A tyrosine on a short helix of this universal stress protein, next to a phenylalanine, is the landmark of the site, and the starting design, a minibinder of 89 residues, gathers side chains from two helices around it. Every structure and binding outcome here comes from computational prediction rather than measurement.

Target: MSGIIICALDLDRTDHEKPVLRRALQLAQLDGARLDVMTVLPDFGSSMVGGYFPANFRENAQAKARAQLSKMVTETLGEEVDHEVRHVVATGRVYDEVIKAAKADTASLIVMGSHRPNLGDYVIGPNAAHVVRHAPCSVLVVRDTD

Starting design: SKKLETLVRILAAPGDYFREKGSEKYPPIEINGKKYLVKLEELTEEEREIAEEIIRFYDPEEFKGDPEYYDHLYRQVKRTLKFVLDMEQ

A model of the two together, with the target as the first chain:
């Protein structure tokens, strides 16, 4: 079945996300699915906070995040793959936005990292745990094996 | 500028709150060689109201007391603060 695979990436942990990206691409190619690479920016845009941010902060933050996503995909998978994948920048809480994107696109699979580097790989982090519990589709949590 | 200084304070204070609750023992936020350590009690009443709204938004009951979720929130605040400071250059 052709479909959509969402690879959710944490731009604060770029070195740890390379295996996540590689596995997501592998599965997208195997299934003939479109690969979307996604990251989530925090939402500090409440009325009390928004007036303190520089002009065009949200536009600039999204553009920078998109560039960082493209850089990570290019460095990990190459420029050709980067030109083929869809880049998605959402704003809000990570687990909420990942689940919302999966529902909106009727995604067949979410791929994301486990993020327990100081404790080894035997515990799944809170964002991944929430997504596994509530996602409308299969979730692959990629563990750090190195 | 005073507006930038206020923004830095209302972001740095939640950042320090999350850092203290996390498991990673992150040092105080350091961006471009400068350290930002702001406690919630140092804020004016108006600033503190804003900072506490940020904390309440990101500290849901589901993850209450999970140190690794606070580690995640710390990193998000630090990234946001760095981006704000870079934009003002």

That tyrosine is the target's Tyr52, part of a hydrophobic patch with Phe44, Met48, Val49 and Phe53. The binder's first two helices cover this patch, while a loop and its third helix reach the target's Tyr95, Pro126 and several charged residues. All mutations are in the binder, and each variant is compared with the baseline, the best design up to that point.

The first variant pairs L7E with E53H. Leu7, in helix 1, lies against the target's Tyr52 and Phe53, and Glu53, in helix 2, against its Met48. Under this variant, interaction with the target is predicted to be strongly disfavoured, and no reliable pose emerges. A carboxylate pressed onto two aromatic rings is the likelier culprit, though the histidine may contribute.

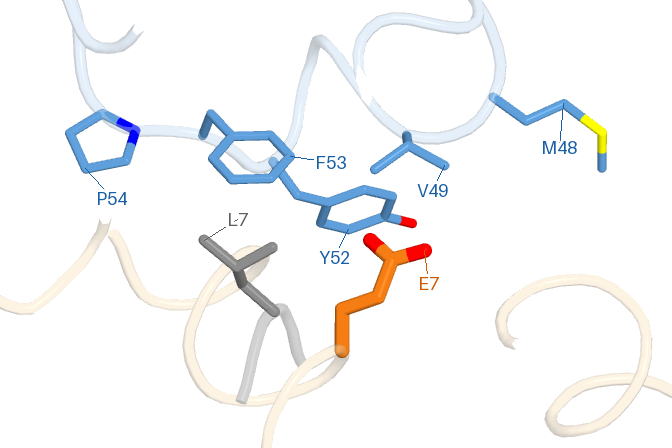
L7E overlaid on the earlier pose near Tyr52 and Phe53, with the old side chain gray, the new one orange and target residues blue. In every panel, a dashed line is a polar contact in that particular model; the discussion ignores those that don't recur across predictions.

K3I and R79M replace two basic residues. Lys3 touches the target's Tyr52 and hydrogen-bonds to the backbone of Gly51, while Arg79, in helix 3, forms a salt bridge with its Asp12. According to the structural model, the pair sharply decreases binding, leaving the binder's placement uncertain. Neither new side chain can keep those polar links, but their costs cannot be separated.

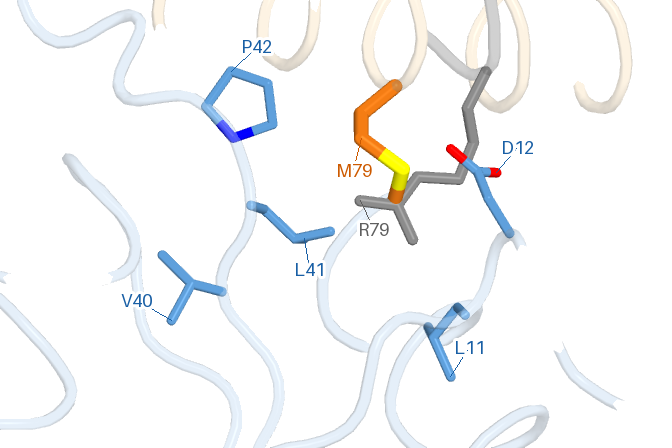
R79M beside the target's Leu11, Asp12 and Pro42.

I10L and L11D sit in helix 1, where Ile10 meets the target's Tyr52 and Leu11 its Phe44 and Phe53. The binder with both is predicted to fall far short of the baseline and finds no convincing pose. Leucine is a conservative substitute, so suspicion falls on the aspartate, which would give up water to sit between phenylalanines.

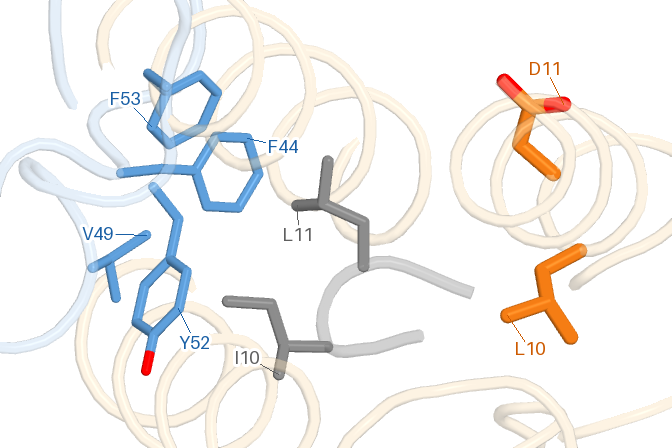
L11D and I10L overlaid on the earlier pose, facing the target's Phe44, Tyr52 and Phe53.

F63W enlarges a loop residue that rests on the target's Tyr95, Pro126 and His130. If it is introduced, the predicted verdict for binding is essentially no change. Tryptophan keeps all three partners, while the binder's Glu62 stops packing against His130. There seems to be room for a larger ring but no reward for it.

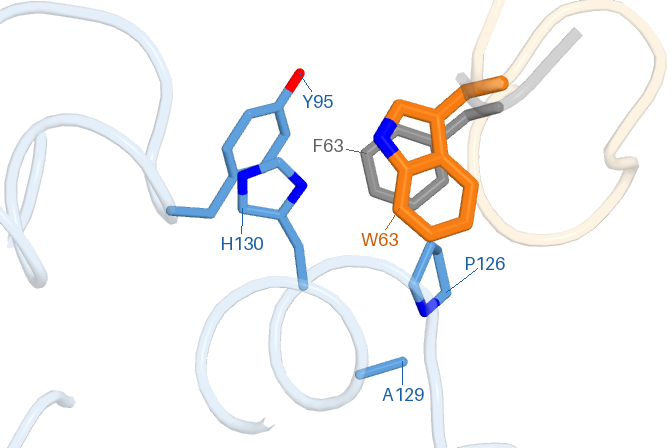
F63W with the target's Tyr95, Pro126 and His130.

E68V and Y69Q alter helix 3, where Glu68 touches the target's Arg116 and Leu119, and Tyr69 its Tyr95 and Pro126. Swap them in and the modelled binder ends up binding much like the baseline. Both new residues touch only Pro126. The binder's His72 loses its hydrogen bond to the target's Asn127, but new contacts from its Asp66 and Arg79 may compensate.

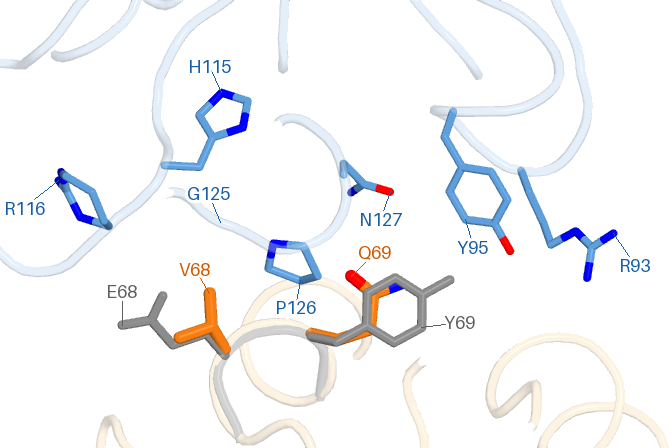
E68V and Y69Q near the target's Tyr95, Arg116 and Pro126.

F57I and Y58M remove two rings from helix 2. The binder's Phe57 only grazes the target's Asp43 and Arg93, whereas Tyr58 contacts Pro42, Phe44 and Arg93 and hydrogen-bonds to the backbone of Asp43. Under this variant, interaction is predicted to be favoured, and it becomes the baseline. Met58 keeps only Phe44, but the backbone of Ile57 now hydrogen-bonds to Arg93, which the binder's Pro60 also reaches. The slimmer side chains may together let this segment settle more closely.

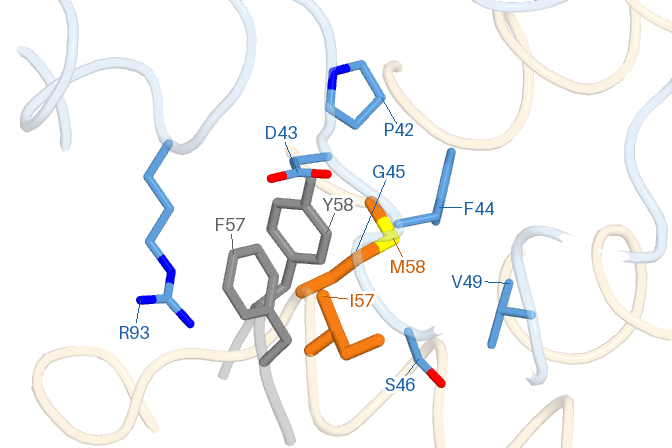
F57I and Y58M beside the target's Asp43, Phe44 and Arg93.

D86E lengthens an acid near the end of helix 3 that pairs with the target's Lys64. According to the model, it increases binding, and it is carried forward. The same salt bridge remains, so the contacts alone do not explain the gain. Glutamate may reach the lysine more comfortably, and it generally suits a helix better than aspartate does.

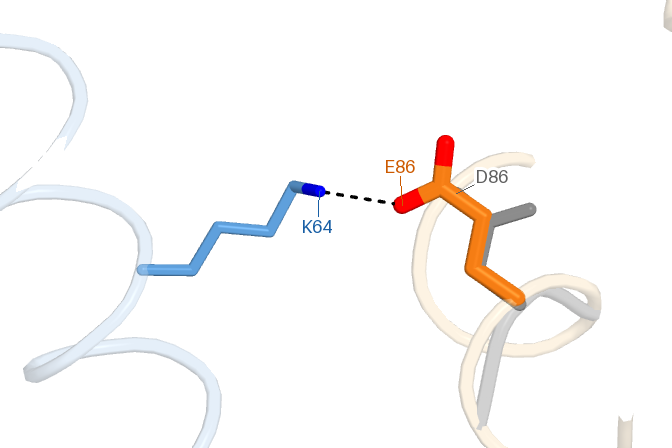
D86E and the target's Lys64.

P60Y and Q76V change the loop proline lying on the target's Arg93 and a helix 3 glutamine lying on its Pro42. The binder with these mutations is predicted to underperform the baseline. Tyr60 adds contact with Tyr95 and a hydrogen bond to the backbone of Val94, and Val76 keeps Pro42. However, the binder's Tyr69 loses Tyr95 and its His72 loses the bond to Asn127, so the new ring may be displacing useful neighbours.

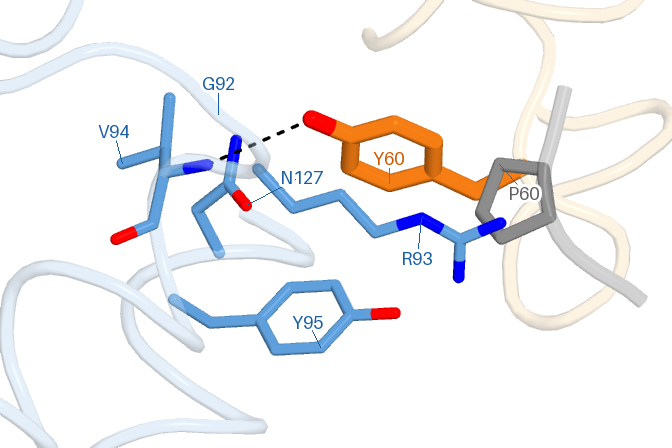
P60Y among the target's Arg93, Val94 and Tyr95.

E62L replaces a loop glutamate that hydrogen-bonds to the target's His130 in the current baseline. With it introduced, the computed verdict for binding is impairment. Leucine settles against the target's Tyr95, Pro126 and Asn127, and the pose shifts: the binder's Lys3 loses its bond to Gly51, and Ile10 leaves Tyr52. The local gain seems to come at the expense of helix 1.

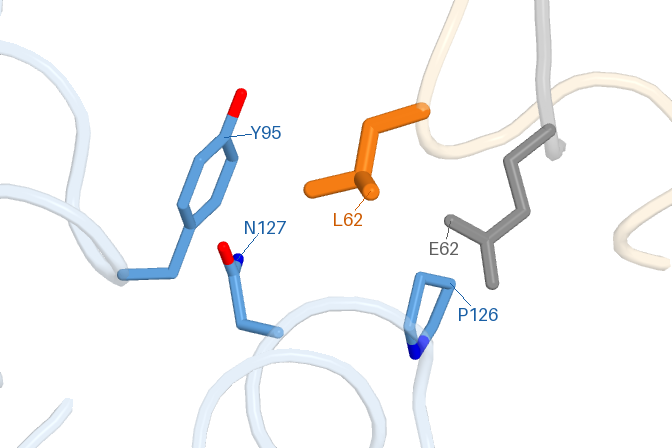
E62L near the target's Tyr95, Pro126 and Asn127, with the old binder overlaid on the new pose.

E62D shortens that same glutamate, and F83D removes a helix 3 ring that contacts the target's Phe57, Asn60, Ala61 and Lys64. Swap in both and predicted binding stays about level with the baseline. Asp62 has no lasting partner, suggesting that the His130 bond is dispensable and that leucine's trouble lay in the shifted pose. Asp83 still touches Phe57 and gains a salt bridge to Lys64, which may offset the lost packing.

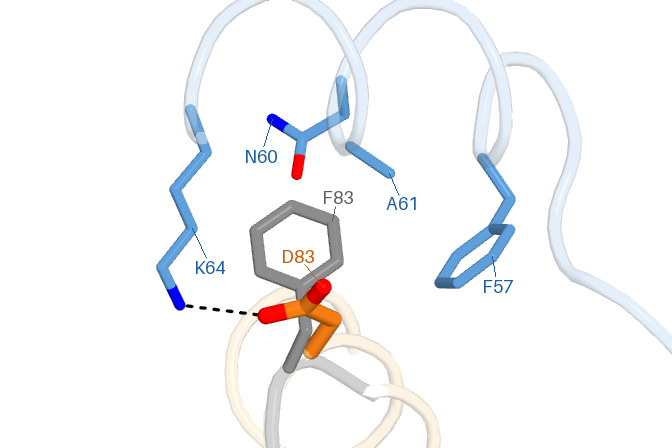
F83D with the target's Phe57, Asn60, Ala61 and Lys64.

T6W enlarges a helix 1 residue on the target's Tyr52, while Y69I removes the ring that meets its Tyr95 and Pro126. Under this variant, modelled interaction is heavily disfavoured. Ile69 retains only Pro126, much as glutamine did without net harm. Trp6 touches Tyr52, but the binder's Lys3 and Ile10 both lose it, which points to crowding by the tryptophan without proving it.

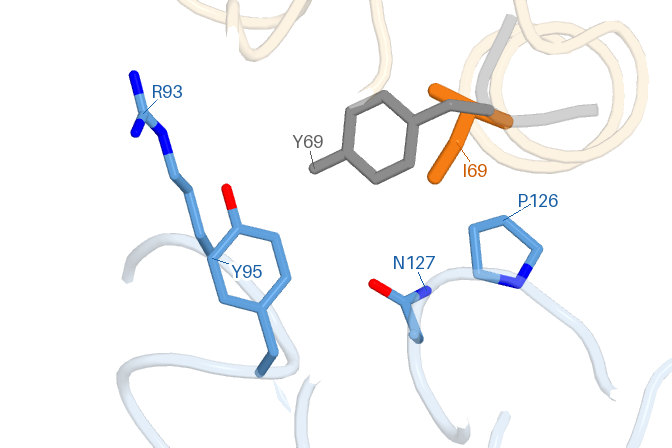
Y69I near the target's Tyr95 and Pro126.

I50K comes with another use of Y69Q. Ile50, in helix 2, nestles among the target's Met48, Val49 and Tyr52, and Tyr69 still meets Tyr95 and Pro126. According to the model, the pair greatly decreases binding, and no dependable pose is found. Since Y69Q was tolerated in an earlier combination, the probable cause is lysine's charge inside the hydrophobic patch.

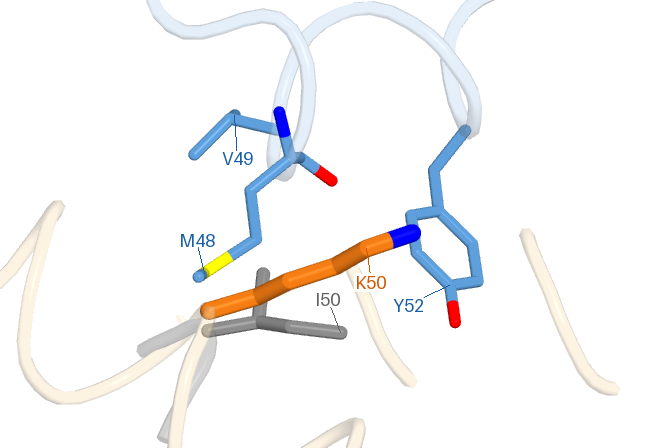
I50K overlaid on the earlier pose, by the target's Met48, Val49 and Tyr52.

D59L replaces a loop aspartate with no regular target partner, and E68D shortens the acid that now pairs with the target's Arg116 and touches Leu119 and Pro126. The binder with both is predicted to outbind the baseline and takes its place. Leu59 merely brushes Arg93, Asp68 keeps the salt bridge and Pro126, and the binder's His72 gains packing against Asn127. The shorter acid may draw helix 3 closer, though either mutation could be responsible.

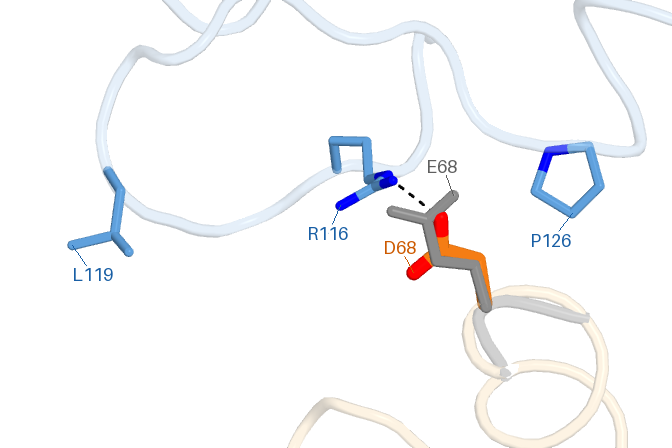
E68D with the target's Arg116, Leu119 and Pro126.

I54K changes a helix 2 residue seated on the target's Phe44 and Val49. If it is introduced, the predicted verdict is severe impairment, with no trustworthy pose. As the only mutation, it gives the clearest evidence that this patch rejects a charge, presumably because the lysine would be buried without a partner.

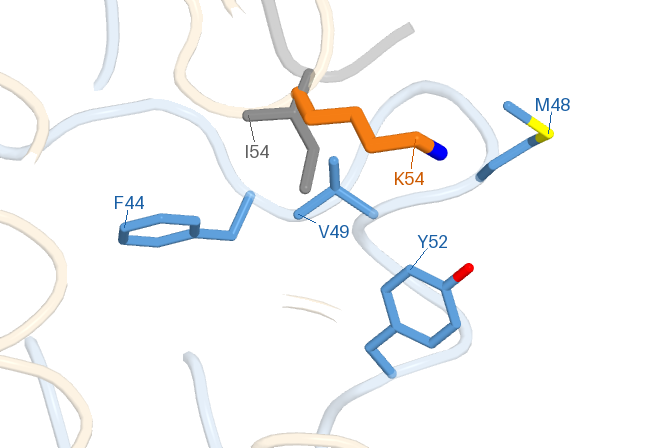
I54K facing the target's Phe44 and Val49.

E49P puts proline in helix 2, at a residue that hardly reaches the target's Met48. Swap it in and the binder is expected to bind about as well as the baseline. Proline stays just as marginal, and the binder's Glu46 loses a hydrogen bond to Tyr52. This peripheral position apparently tolerates even a poor helix former.

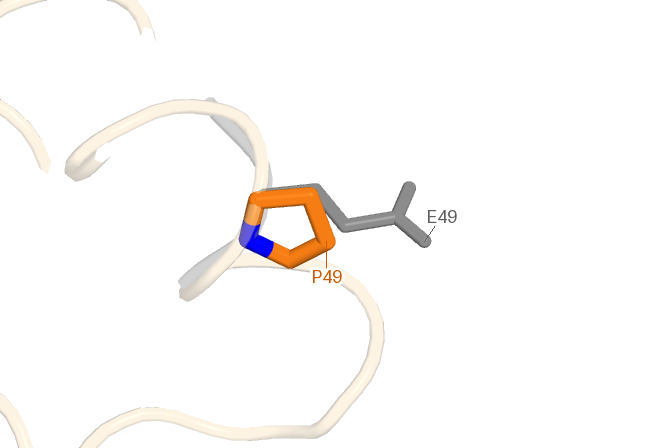
E49P, with no target residue near enough to be drawn.

P60M and D66E both lie in the loop, where Pro60 rests on the target's Arg93 and Asp66 skims its Pro126. Under this variant, interaction is predicted to be markedly disfavoured. Met60 adds Tyr95 and Glu66 packs against Pro126, but the binder's Ile57 loses its bond to Arg93, Phe63 loses Tyr95 and Leu11 loses Phe53. Proline may hold the loop in shape, although neither replacement of it is made alone.

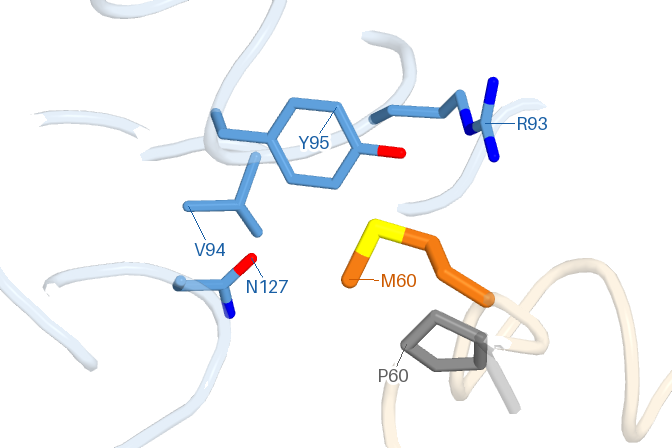
P60M near the target's Arg93 and Tyr95, with the old binder overlaid on the new pose.

I50V trims the residue on the target's Val49 and Tyr52, while L59F enlarges one at the fringe of Arg93. According to the model, the pair decreases binding. Both positions keep their partners, so the contacts offer little explanation. Valine may fill the patch less well, or the phenylalanine may disturb the loop.

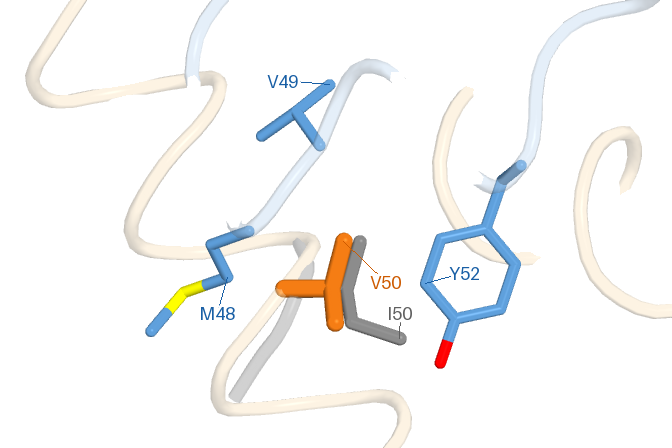
I50V with the target's Met48, Val49 and Tyr52.

H72E replaces the helix 3 histidine that packs against and hydrogen-bonds to the target's Asn127. The binder with H72E is predicted to underperform the baseline. Glutamate leaves Asn127 and gains a salt bridge to the target's Arg13, but it also lands near Asp10, and the binder's Gln76 and Arg79 each lose a contact. Repulsion and lost contacts probably outweigh the new ion pair.

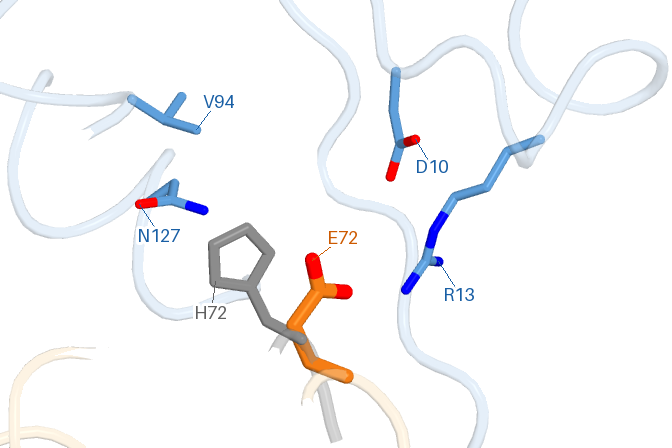
H72E among the target's Asp10, Arg13 and Asn127.

The best design overall carries F57I, Y58M, D59L, E68D and D86E. It has a confidently modelled interface and is predicted to bind far better than the starting design.

Final design: SKKLETLVRILAAPGDYFREKGSEKYPPIEINGKKYLVKLEELTEEEREIAEEIIRIMLPEEFKGDPDYYDHLYRQVKRTLKFVLEMEQ

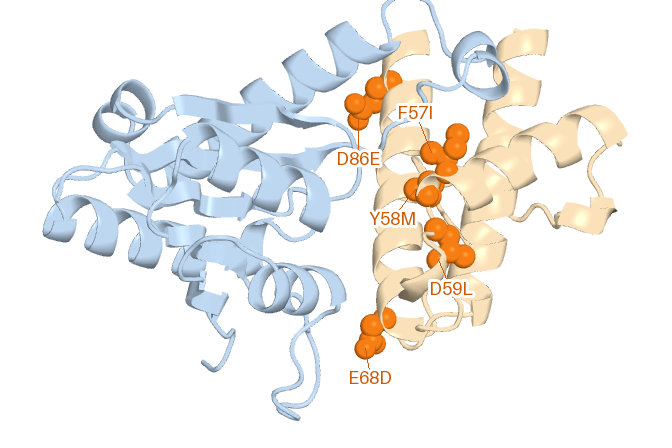
The final complex, with the target pale blue, the binder pale orange and the side chains changed from the start as orange spheres.

The predictions favour, above all, hydrophobic cover for the target's patch from Phe44 to Phe53. That means leucine at binder positions 7 and 11, isoleucine at 10, 50 and 54, and probably a small residue at 6. Every variant placing a charge at 7, 11, 50 or 54 loses its pose, though only position 54 is tested alone.

Around that core, the models favour Ile57 and Met58 together, Pro60 against the target's Arg93, an aromatic ring at 63 and His72 facing Asn127. Charges belong opposite complementary target residues: Asp68, kept along with Leu59, at Arg116; Arg79 at Asp12; and Glu86 at Lys64. Lys3 is also worth retaining for its bond to Gly51. The predictions argue against leucine at 62, glutamate at 72, and bulkier residues that gain contacts while dislodging their neighbours.